# A helical minibinder against a DUF4402 domain-containing protein

Our target was a DUF4402 domain-containing protein: MKTRILLTAVTLGLITVANTASAQSTASHDVTIAVTAIDEIVVSGNVTLTINSITLSESASANYGITTNGVARKIVASLDSDYSPTLALDVAVSAPTAAGTSTGAITLSSAAQDVVTGISAVAESGLAIDYTATALPSTPASTSETRTVTYTITS

Our starting design was a 93-residue minibinder: ESPEEIYEKAYKILKKIFGKEVLPQNIDHLARTLMFAIQYFRELGLKERKEKRKFFRRALREMKKALKWYPKKLRRRLYKAARKILYYYIFIA

Structure prediction before any mutation:
């Protein structure tokens, strides 16, 4: 028995439901602009500090870039692990020119420390990171210790 | 006296004088800089006063570099405090 449902459905498919829309001289819709938090930091390539004489310290520079649309941001710095006790790595990080304050020189460790505070809406690059390394005379010859320095933008 | 004890003494002195003007992490850095300079001196084993004075002047130049981040009035006060600590360990202790 062929079902008349298929023929009726085809016929109903050709019947347009006329919803009467009121004609107006204007039309409108909402446009939403949503802005997410942007907190980005990048650093330049790896740094090597070579101590090749008996001196108190050796220095080297790196750079960073920062983009944030937030307020009251800070940069913290940490090592993945401490250097051997006969070695020290110090850093001073320049603040963005538009906003922020450097905390000056600090001694890096595995504990996170503030290096720049008071950052608000900035997009800058080529900002200085100044490293100073010291090795005591008792440091064994051919010592080579690599640590990862991590810079984090946070609130 | 161990390097850790030298650090603790330097930290306490600097915190007592500058604790309201200098952040704890900067006091830590200055105390570690002093401890490293003093330990460096001890490991060199300098015997003659002439060589001790030469090292003392070098250590003070390094302290000046470490202090460039401070305002001039505070920098002078910090330098004087650091100099007294270095003098004690190089010439007296």
């Amino acid at each position: 028995m062929k079902t008349r449902i298929l023929l009726t459905a085809v016929t109903l498919g050709l019947i347009t439901v006329a919803n009467t829309a009121s004609a107006q001289s204007t039309a409108s819709h909402d446009v939403t602009i949503a802005v997410t938090a942007i907190d980005e930091i990048v650093v330049s390539g790896n740094v090597t500090l070579t101590i090749n004489s008996i001196t108190l310290s050796e220095s080297a520079s790196a750079n960073y870039g920062i983009t944030t649309n937030g307020v009251a941001r800070k940069i913290v710095a940490s090592l993945d692990s401490d250097y051997s006790p006969t070695l020290a790595l110090d850093v001073a990080v320049s603040a963005p020119t538009a906003a922020g304050t450097s905390t000056g020189a600090i001694t890096l460790s595995s504990a996170a420390q503030d290096v720049v505070t008071g950052i608000s809406a900035v997009a800058e690059s080529g900002l200085a990171i100044d490293y100073t390394a010291t090795a005591l005379p008792s440091t064994p010859a051919s010592t080579s210790e690599t640590r990862t320095v991590t810079y984090t933008i946070t609130s | 006296e161990s390097p850790e004890e030298i650090y603790e003494k330097a930290y306490k002195i600097l915190k007592k004088i500058f604790g309201k003007e200098v952040l704890p992490q900067n006091i830590d850095h200055l105390a570690r800089t002093l401890m490293f300079a003093i330990q460096y001196f001890r490991e060199l084993g300098l015997k003659e006063r002439k060589e001790k004075r030469k090292f003392f002047r070098r250590a003070l130049r390094e302290m000046k570099k470490a202090l460039k981040w401070y305002p001039k009035k505070l920098r002078r006060r910090l330098y004087k405090a650091a100099r007294k600590i270095l003098y004690y360990y190089i010439f007296i202790a």

Let's look at the site. The target's strands presented L87, A88, T134 and the acidic D90, flanked by loops carrying I54 to S57, S102 to T107, and L136 to S138. The binder laid helix 2 across this surface, with support from helix 3. Every structure and binding effect here was computed, and none was measured.

## L23I/F36H/Y40V

We began with L23I/F36H/Y40V, which ranked far worse than the starting design. The binder's loop residue L23 had touched target T103. On helix 2, F36 had covered the target patch around L87, A88 and L136, while Y40 had spanned the target's I54 and L136 loops and hydrogen-bonded to the T55 backbone.

The candidate had no reliable docked position. Losing two large aromatic surfaces was a plausible cause, though the replacements could not be judged separately.

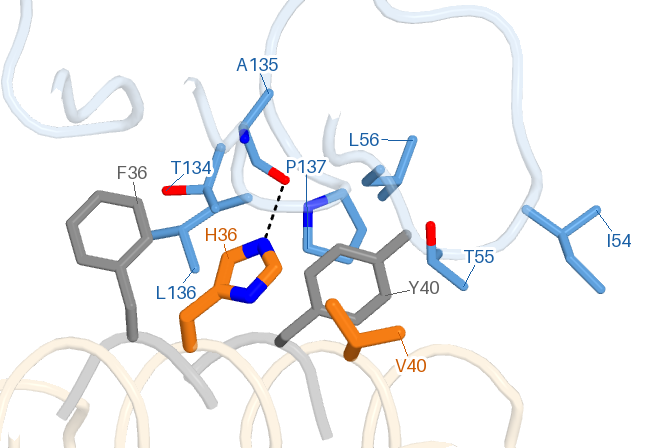
F36H and Y40V beside target I54 to L56 and T134 to P137, with old side chains in gray, new ones in orange and target residues in blue. Throughout, dashed lines are the polar contacts of just the one model drawn; the text follows the consensus of the predictions, so the two can differ.

## F36T/R58F

With F36T/R58F, computed binding went down sharply. R58, on binder helix 3, had only grazed target I54 to L56, whereas F36 had been broadly engaged. Again the binder could not be placed with confidence. Threonine was probably too small to cover the phenylalanine's patch, though the change at 58 may also have mattered.

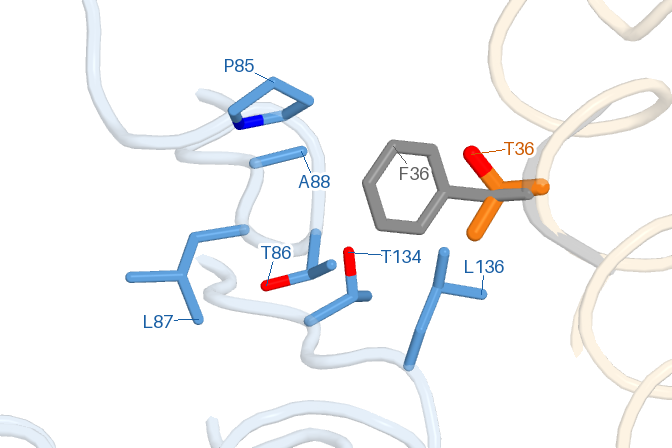
F36T among target P85 to A88, T134 and L136.

## T33R/P71S

Next came T33R/P71S, and predicted binding improved. On binder helix 2, T33 had scarcely reached target D90, but the longer, positively charged arginine formed a salt bridge with it. Loop position 71 had no lasting target contact as either proline or serine.

Elsewhere, binder Q25 lost its hydrogen bond to the target's D114 backbone, and binder W69 lost contact with G104. The new charge pair was the likeliest source of the gain, although it was never tested alone. This candidate became the running best.

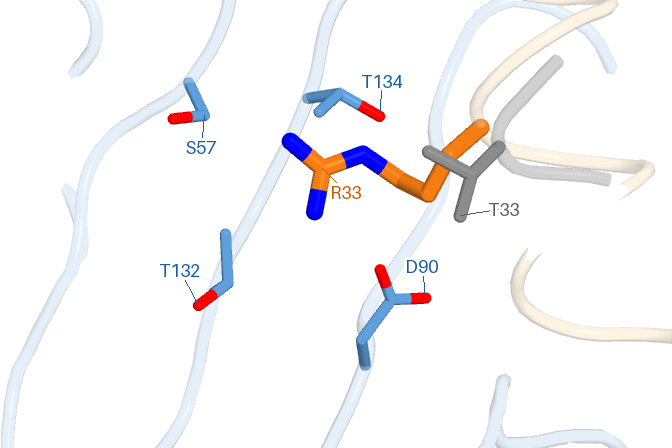
T33R with target S57, D90, T132 and T134.

## L23K/I27L/A66D

Adding L23K/I27L/A66D gave a predicted gain. In the binder's loop, K23 gave up the leucine's contact with target T103. Position 27 on helix 2 stayed out of the interface, and position 66 on helix 3, previously uninvolved, now brushed target A105.

Other binder residues changed their contacts. Q25 hydrogen-bonded to target T103 and the D114 backbone, R58 settled against L56, and W69 left A105 and D130. Perhaps the binder had seated itself differently, since the replaced residues' own contacts did not explain the gain. All three replacements joined T33R/P71S in the running best.

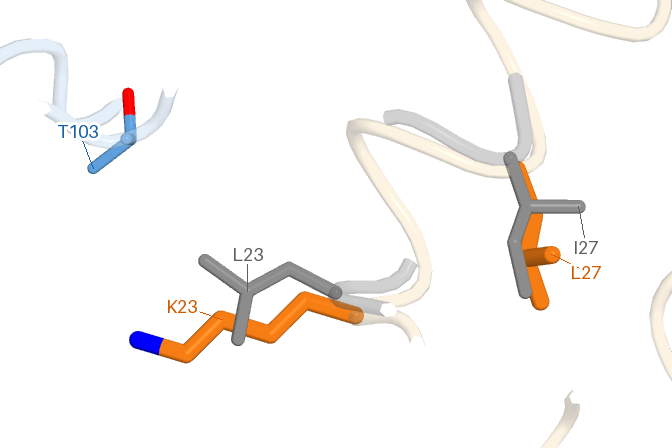
L23K and I27L shown with target T103.

## I17K/H29F/Q39E

The candidate I17K/H29F/Q39E was far inferior to the running best by the score. H29, on binder helix 2, had rested against target D90, A105 and I106 and hydrogen-bonded to D90. Phenylalanine kept the packing but, lacking ring nitrogens, lost the bond.

Binder position 39 still touched target L136, now setting a charge beside that nonpolar side chain, and position 17 on helix 1 stayed off the target. Either new charge may have added to the cost of the missing bond.

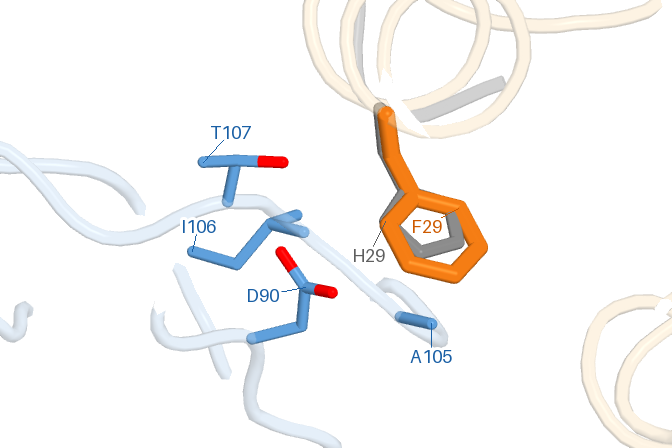
H29F beside target D90 and A105 to T107.

## H29F/R58K

H29F/R58K ranked worse. Binder F29 again offered target D90 no hydrogen bond. At binder position 58, lysine preserved the arginine's bond to the target's I54 backbone and its contact with L56, but no longer reached T55. Either missing interaction could have contributed.

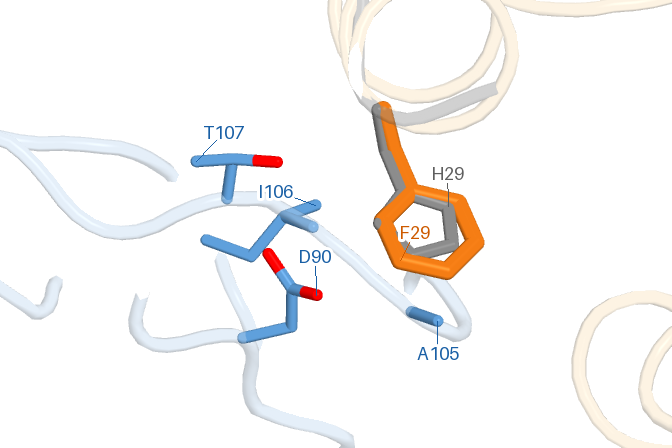
H29F facing target D90, A105, I106 and T107.

## K12R/H29F/E62N

Predicted binding was reduced with K12R/H29F/E62N. Binder position 12, on helix 1, lay outside the interface before and after. On helix 3, E62 had leaned on target L56 and hydrogen-bonded to S57, and the shorter, neutral asparagine kept only the L56 contact. With F29 unable to bond to target D90, two polar links were gone, which probably explained the loss.

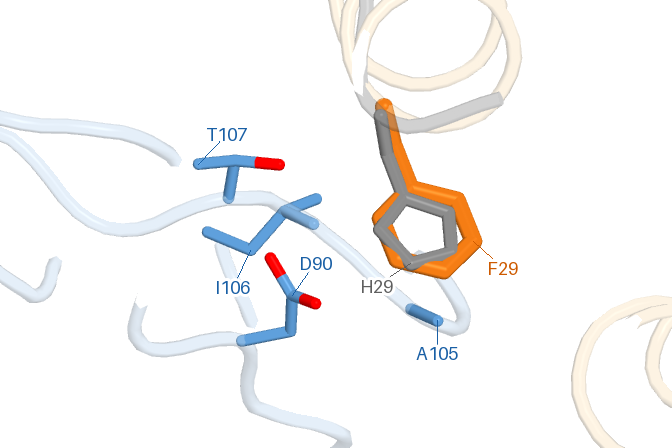
H29F near target D90 and the A105 to T107 stretch.

## H29F/E48S/E62N

For H29F/E48S/E62N, the result was a predicted loss. Neither glutamate nor serine at binder loop position 48 engaged the target. F29 and N62 retained their packing but lacked the hydrogen bonds to target D90 and S57, suggesting that filling the space was not enough.

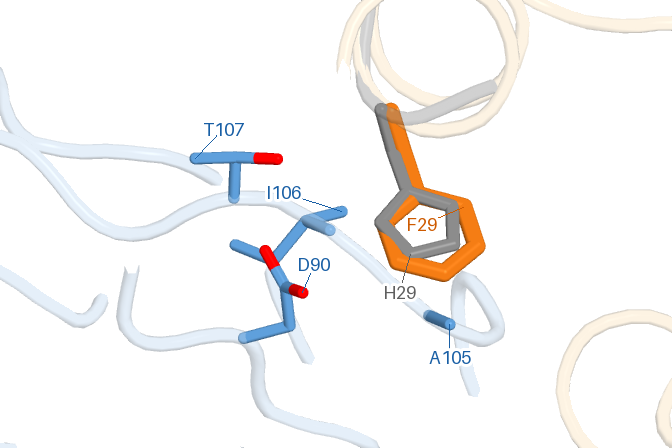
Target D90, A105 and I106 around the H29F replacement.

## E43L/L44Y

Then came E43L/L44Y, and computed binding went down steeply. Toward the end of binder helix 2, E43 had touched target P137 and S138 and hydrogen-bonded to both the side chain and backbone of S138. Leucine, whose side chain cannot make those bonds, kept only P137. Binder position 44 remained marginal, with tyrosine just skimming target I54.

Binder F36 and Y40 picked up contacts with target A135, but Y40 lost its packing against I54, T55 and L136. The disturbance seemed to have spread along the helix.

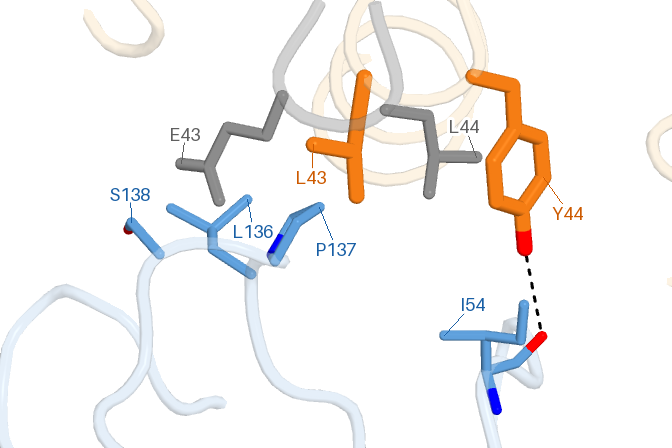
E43L and L44Y with target I54 and L136 to S138.

## N26Q/F36Y/R58K

N26Q/F36Y/R58K proved inferior by the score. On binder helix 2, N26 had hydrogen-bonded to the target backbone at T103 and A105, and the longer glutamine held only T103. Y36 kept the phenylalanine's packing and added bonds to the target backbone at P85 and L87.

Meanwhile, binder K58 retained only target L56, and binder Q25 lost its bond to T103. These losses may have outweighed anything the new hydroxyl offered.

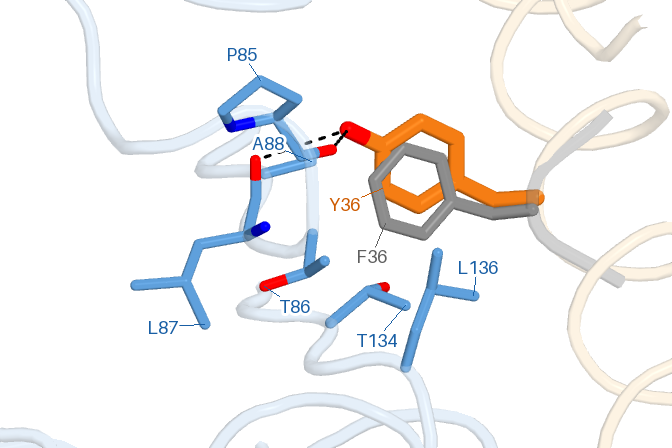
F36Y beside target P85 to A88, T134 and L136.

## F36Y/E43V

F36Y/E43V brought a large predicted loss. This time binder Y36 bonded to the target's T86 backbone and packed toward A135, leaving L87. Binder V43 touched target P137 but lost every link to S138.

Binder P3 gained contact with target L136 while Y40 lost it, and Q25 lost its bond to target T103. As with leucine, a nonpolar residue at 43 was a reasonable suspect, though the tyrosine may have shared the blame.

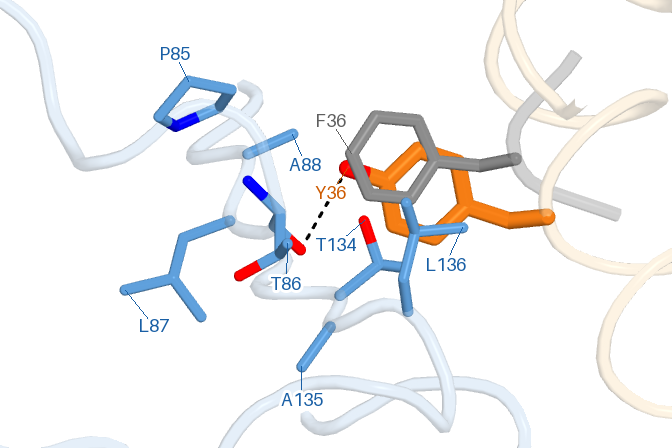
F36Y among target P85 to A88 and T134 to L136.

## Q25E/H29F/R32M

With Q25E/H29F/R32M, the candidate ranked far worse. These binder helix 2 residues had all engaged the target: Q25 at T103, I106 and D114, H29 at D90, A105 and I106, and R32 at T107.

No dependable complex emerged, so the new contacts were unknown. Adding a negative charge and removing a positive one may have been a poor match for a surface bearing D90 and D114.

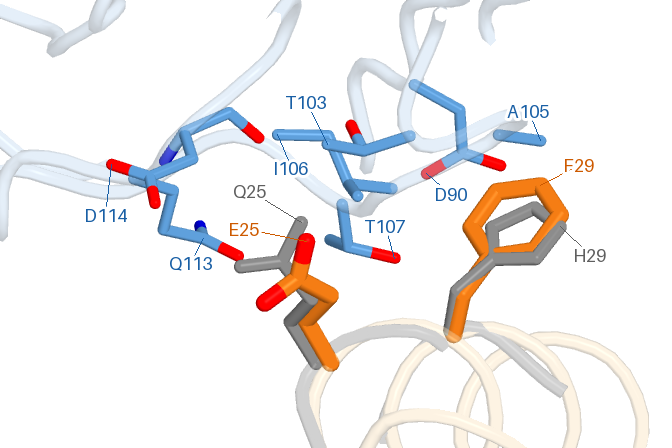
H29F and Q25E, laid onto the earlier design's pose, with target D90, T103, I106 and D114.

## H29F/E62N

The pair H29F/E62N reduced predicted binding. Both binder positions kept their packing partners, while the hydrogen bonds to target D90 and S57 disappeared. The pair therefore lost ground even without the K12R or E48S that had accompanied it earlier.

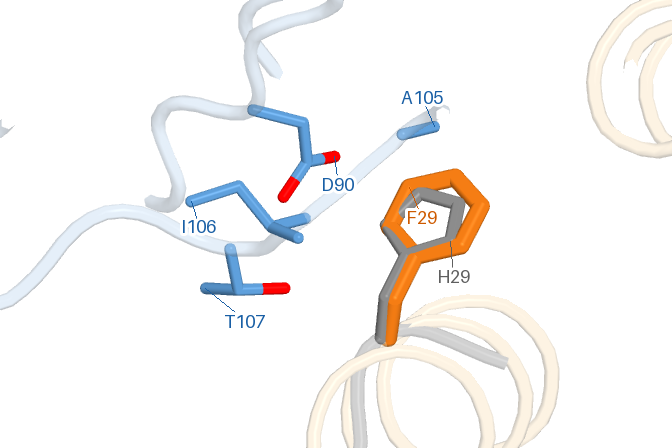
H29F against target D90 and A105 to T107.

## H29F/E48S

Computed binding went down with H29F/E48S. Binder position 48 again stayed clear of the target, and F29 again packed without bonding to target D90. With E62 intact, this was the clearest hint that the histidine's hydrogen bond mattered, although H29F was never tried by itself.

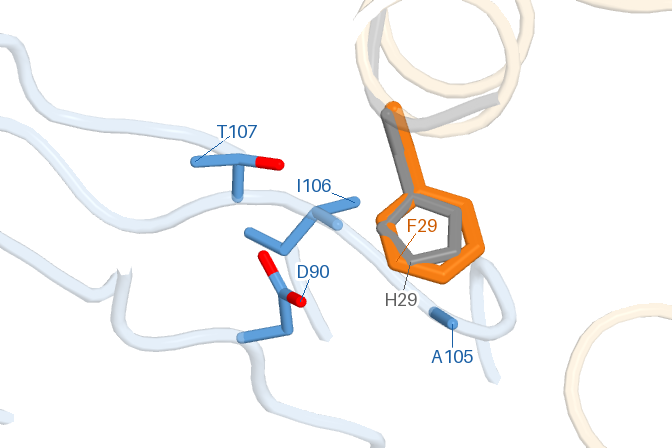
H29F with neighboring target residues D90, A105, I106 and T107.

## F36M/E43D

Under F36M/E43D, predicted binding was greatly reduced. Binder M36 held target T134 and L136 but abandoned T86, L87 and A88. Binder D43 kept P137 and lost S138.

Both replacements looked conservative, but a flexible chain apparently could not stand in for a flat ring, and aspartate, one carbon shorter than glutamate, probably lacked the reach.

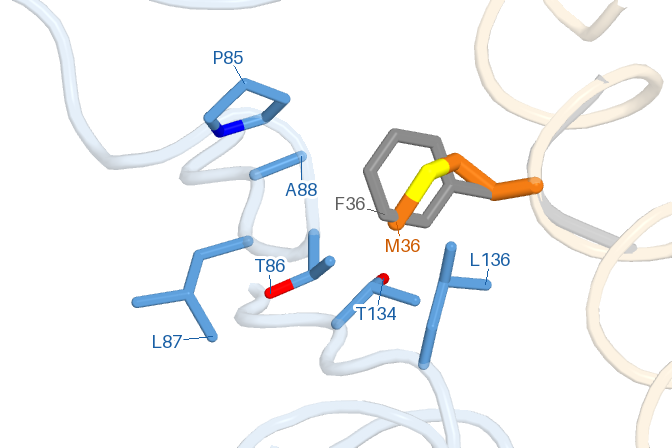
F36M with target P85 to A88, T134 and L136.

## M35A/E62F/W69K

M35A/E62F/W69K ranked worse than the running best. Binder position 35, on helix 2, had no stable target contact in either form. F62 spread across target L56, S57 and T134 but forfeited the hydrogen bond to S57. In the binder's loop, W69 had covered target A92, S102 and G104, whereas lysine touched T103 and G104 and bonded to the T103 backbone.

Binder F36 also shifted from target T86, L87 and A88 toward A135. The new contacts apparently did not repay those surrendered.

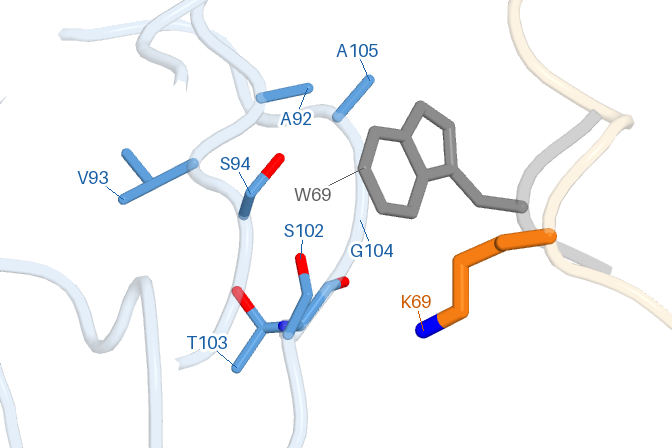
W69K near target A92 to S94 and S102 to A105.

## L23K/I27L/T33R/A66D/P71S

The overall best combined T33R/P71S with L23K/I27L/A66D. It ranked far better than the start, and its interface was predicted with confidence.

Here is its sequence: ESPEEIYEKAYKILKKIFGKEVKPQNLDHLARRLMFAIQYFRELGLKERKEKRKFFRRALREMKKDLKWYSKKLRRRLYKAARKILYYYIFIA

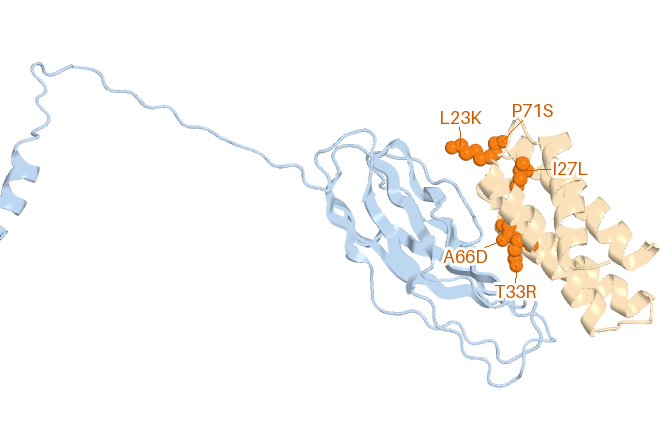
The whole final complex, with the target in pale blue, the binder in pale orange and side chains that differ from the start as orange spheres.

So what did this target want from a binder? The predictions favored a helix 2 with aromatic residues flanked by well-placed polar groups. Binder F36 covered the target's L87 and A88 patch, and Y40 bridged its I54 and L136 loops. Target D90 took a hydrogen bond from H29 and a salt bridge from R33, which also bonded to target T134.

Toward the helix ends, the favored design used the amides Q25 and N26 to hold the target's T103 loop, and the long, acidic E43 to reach S138. On binder helix 3, F55, R58 and E62 gathered around target L56, the last two bonding to I54 and S57. Binder W69 supplied a broad ring beside target A92.

Because replacements always came in groups, these lessons remain inferences. The predictions disfavored candidates that shrank the aromatics at 36 and 40, put a shorter or nonpolar residue at 43, or traded the hydrogen bonds at 29 and 62 for packing alone.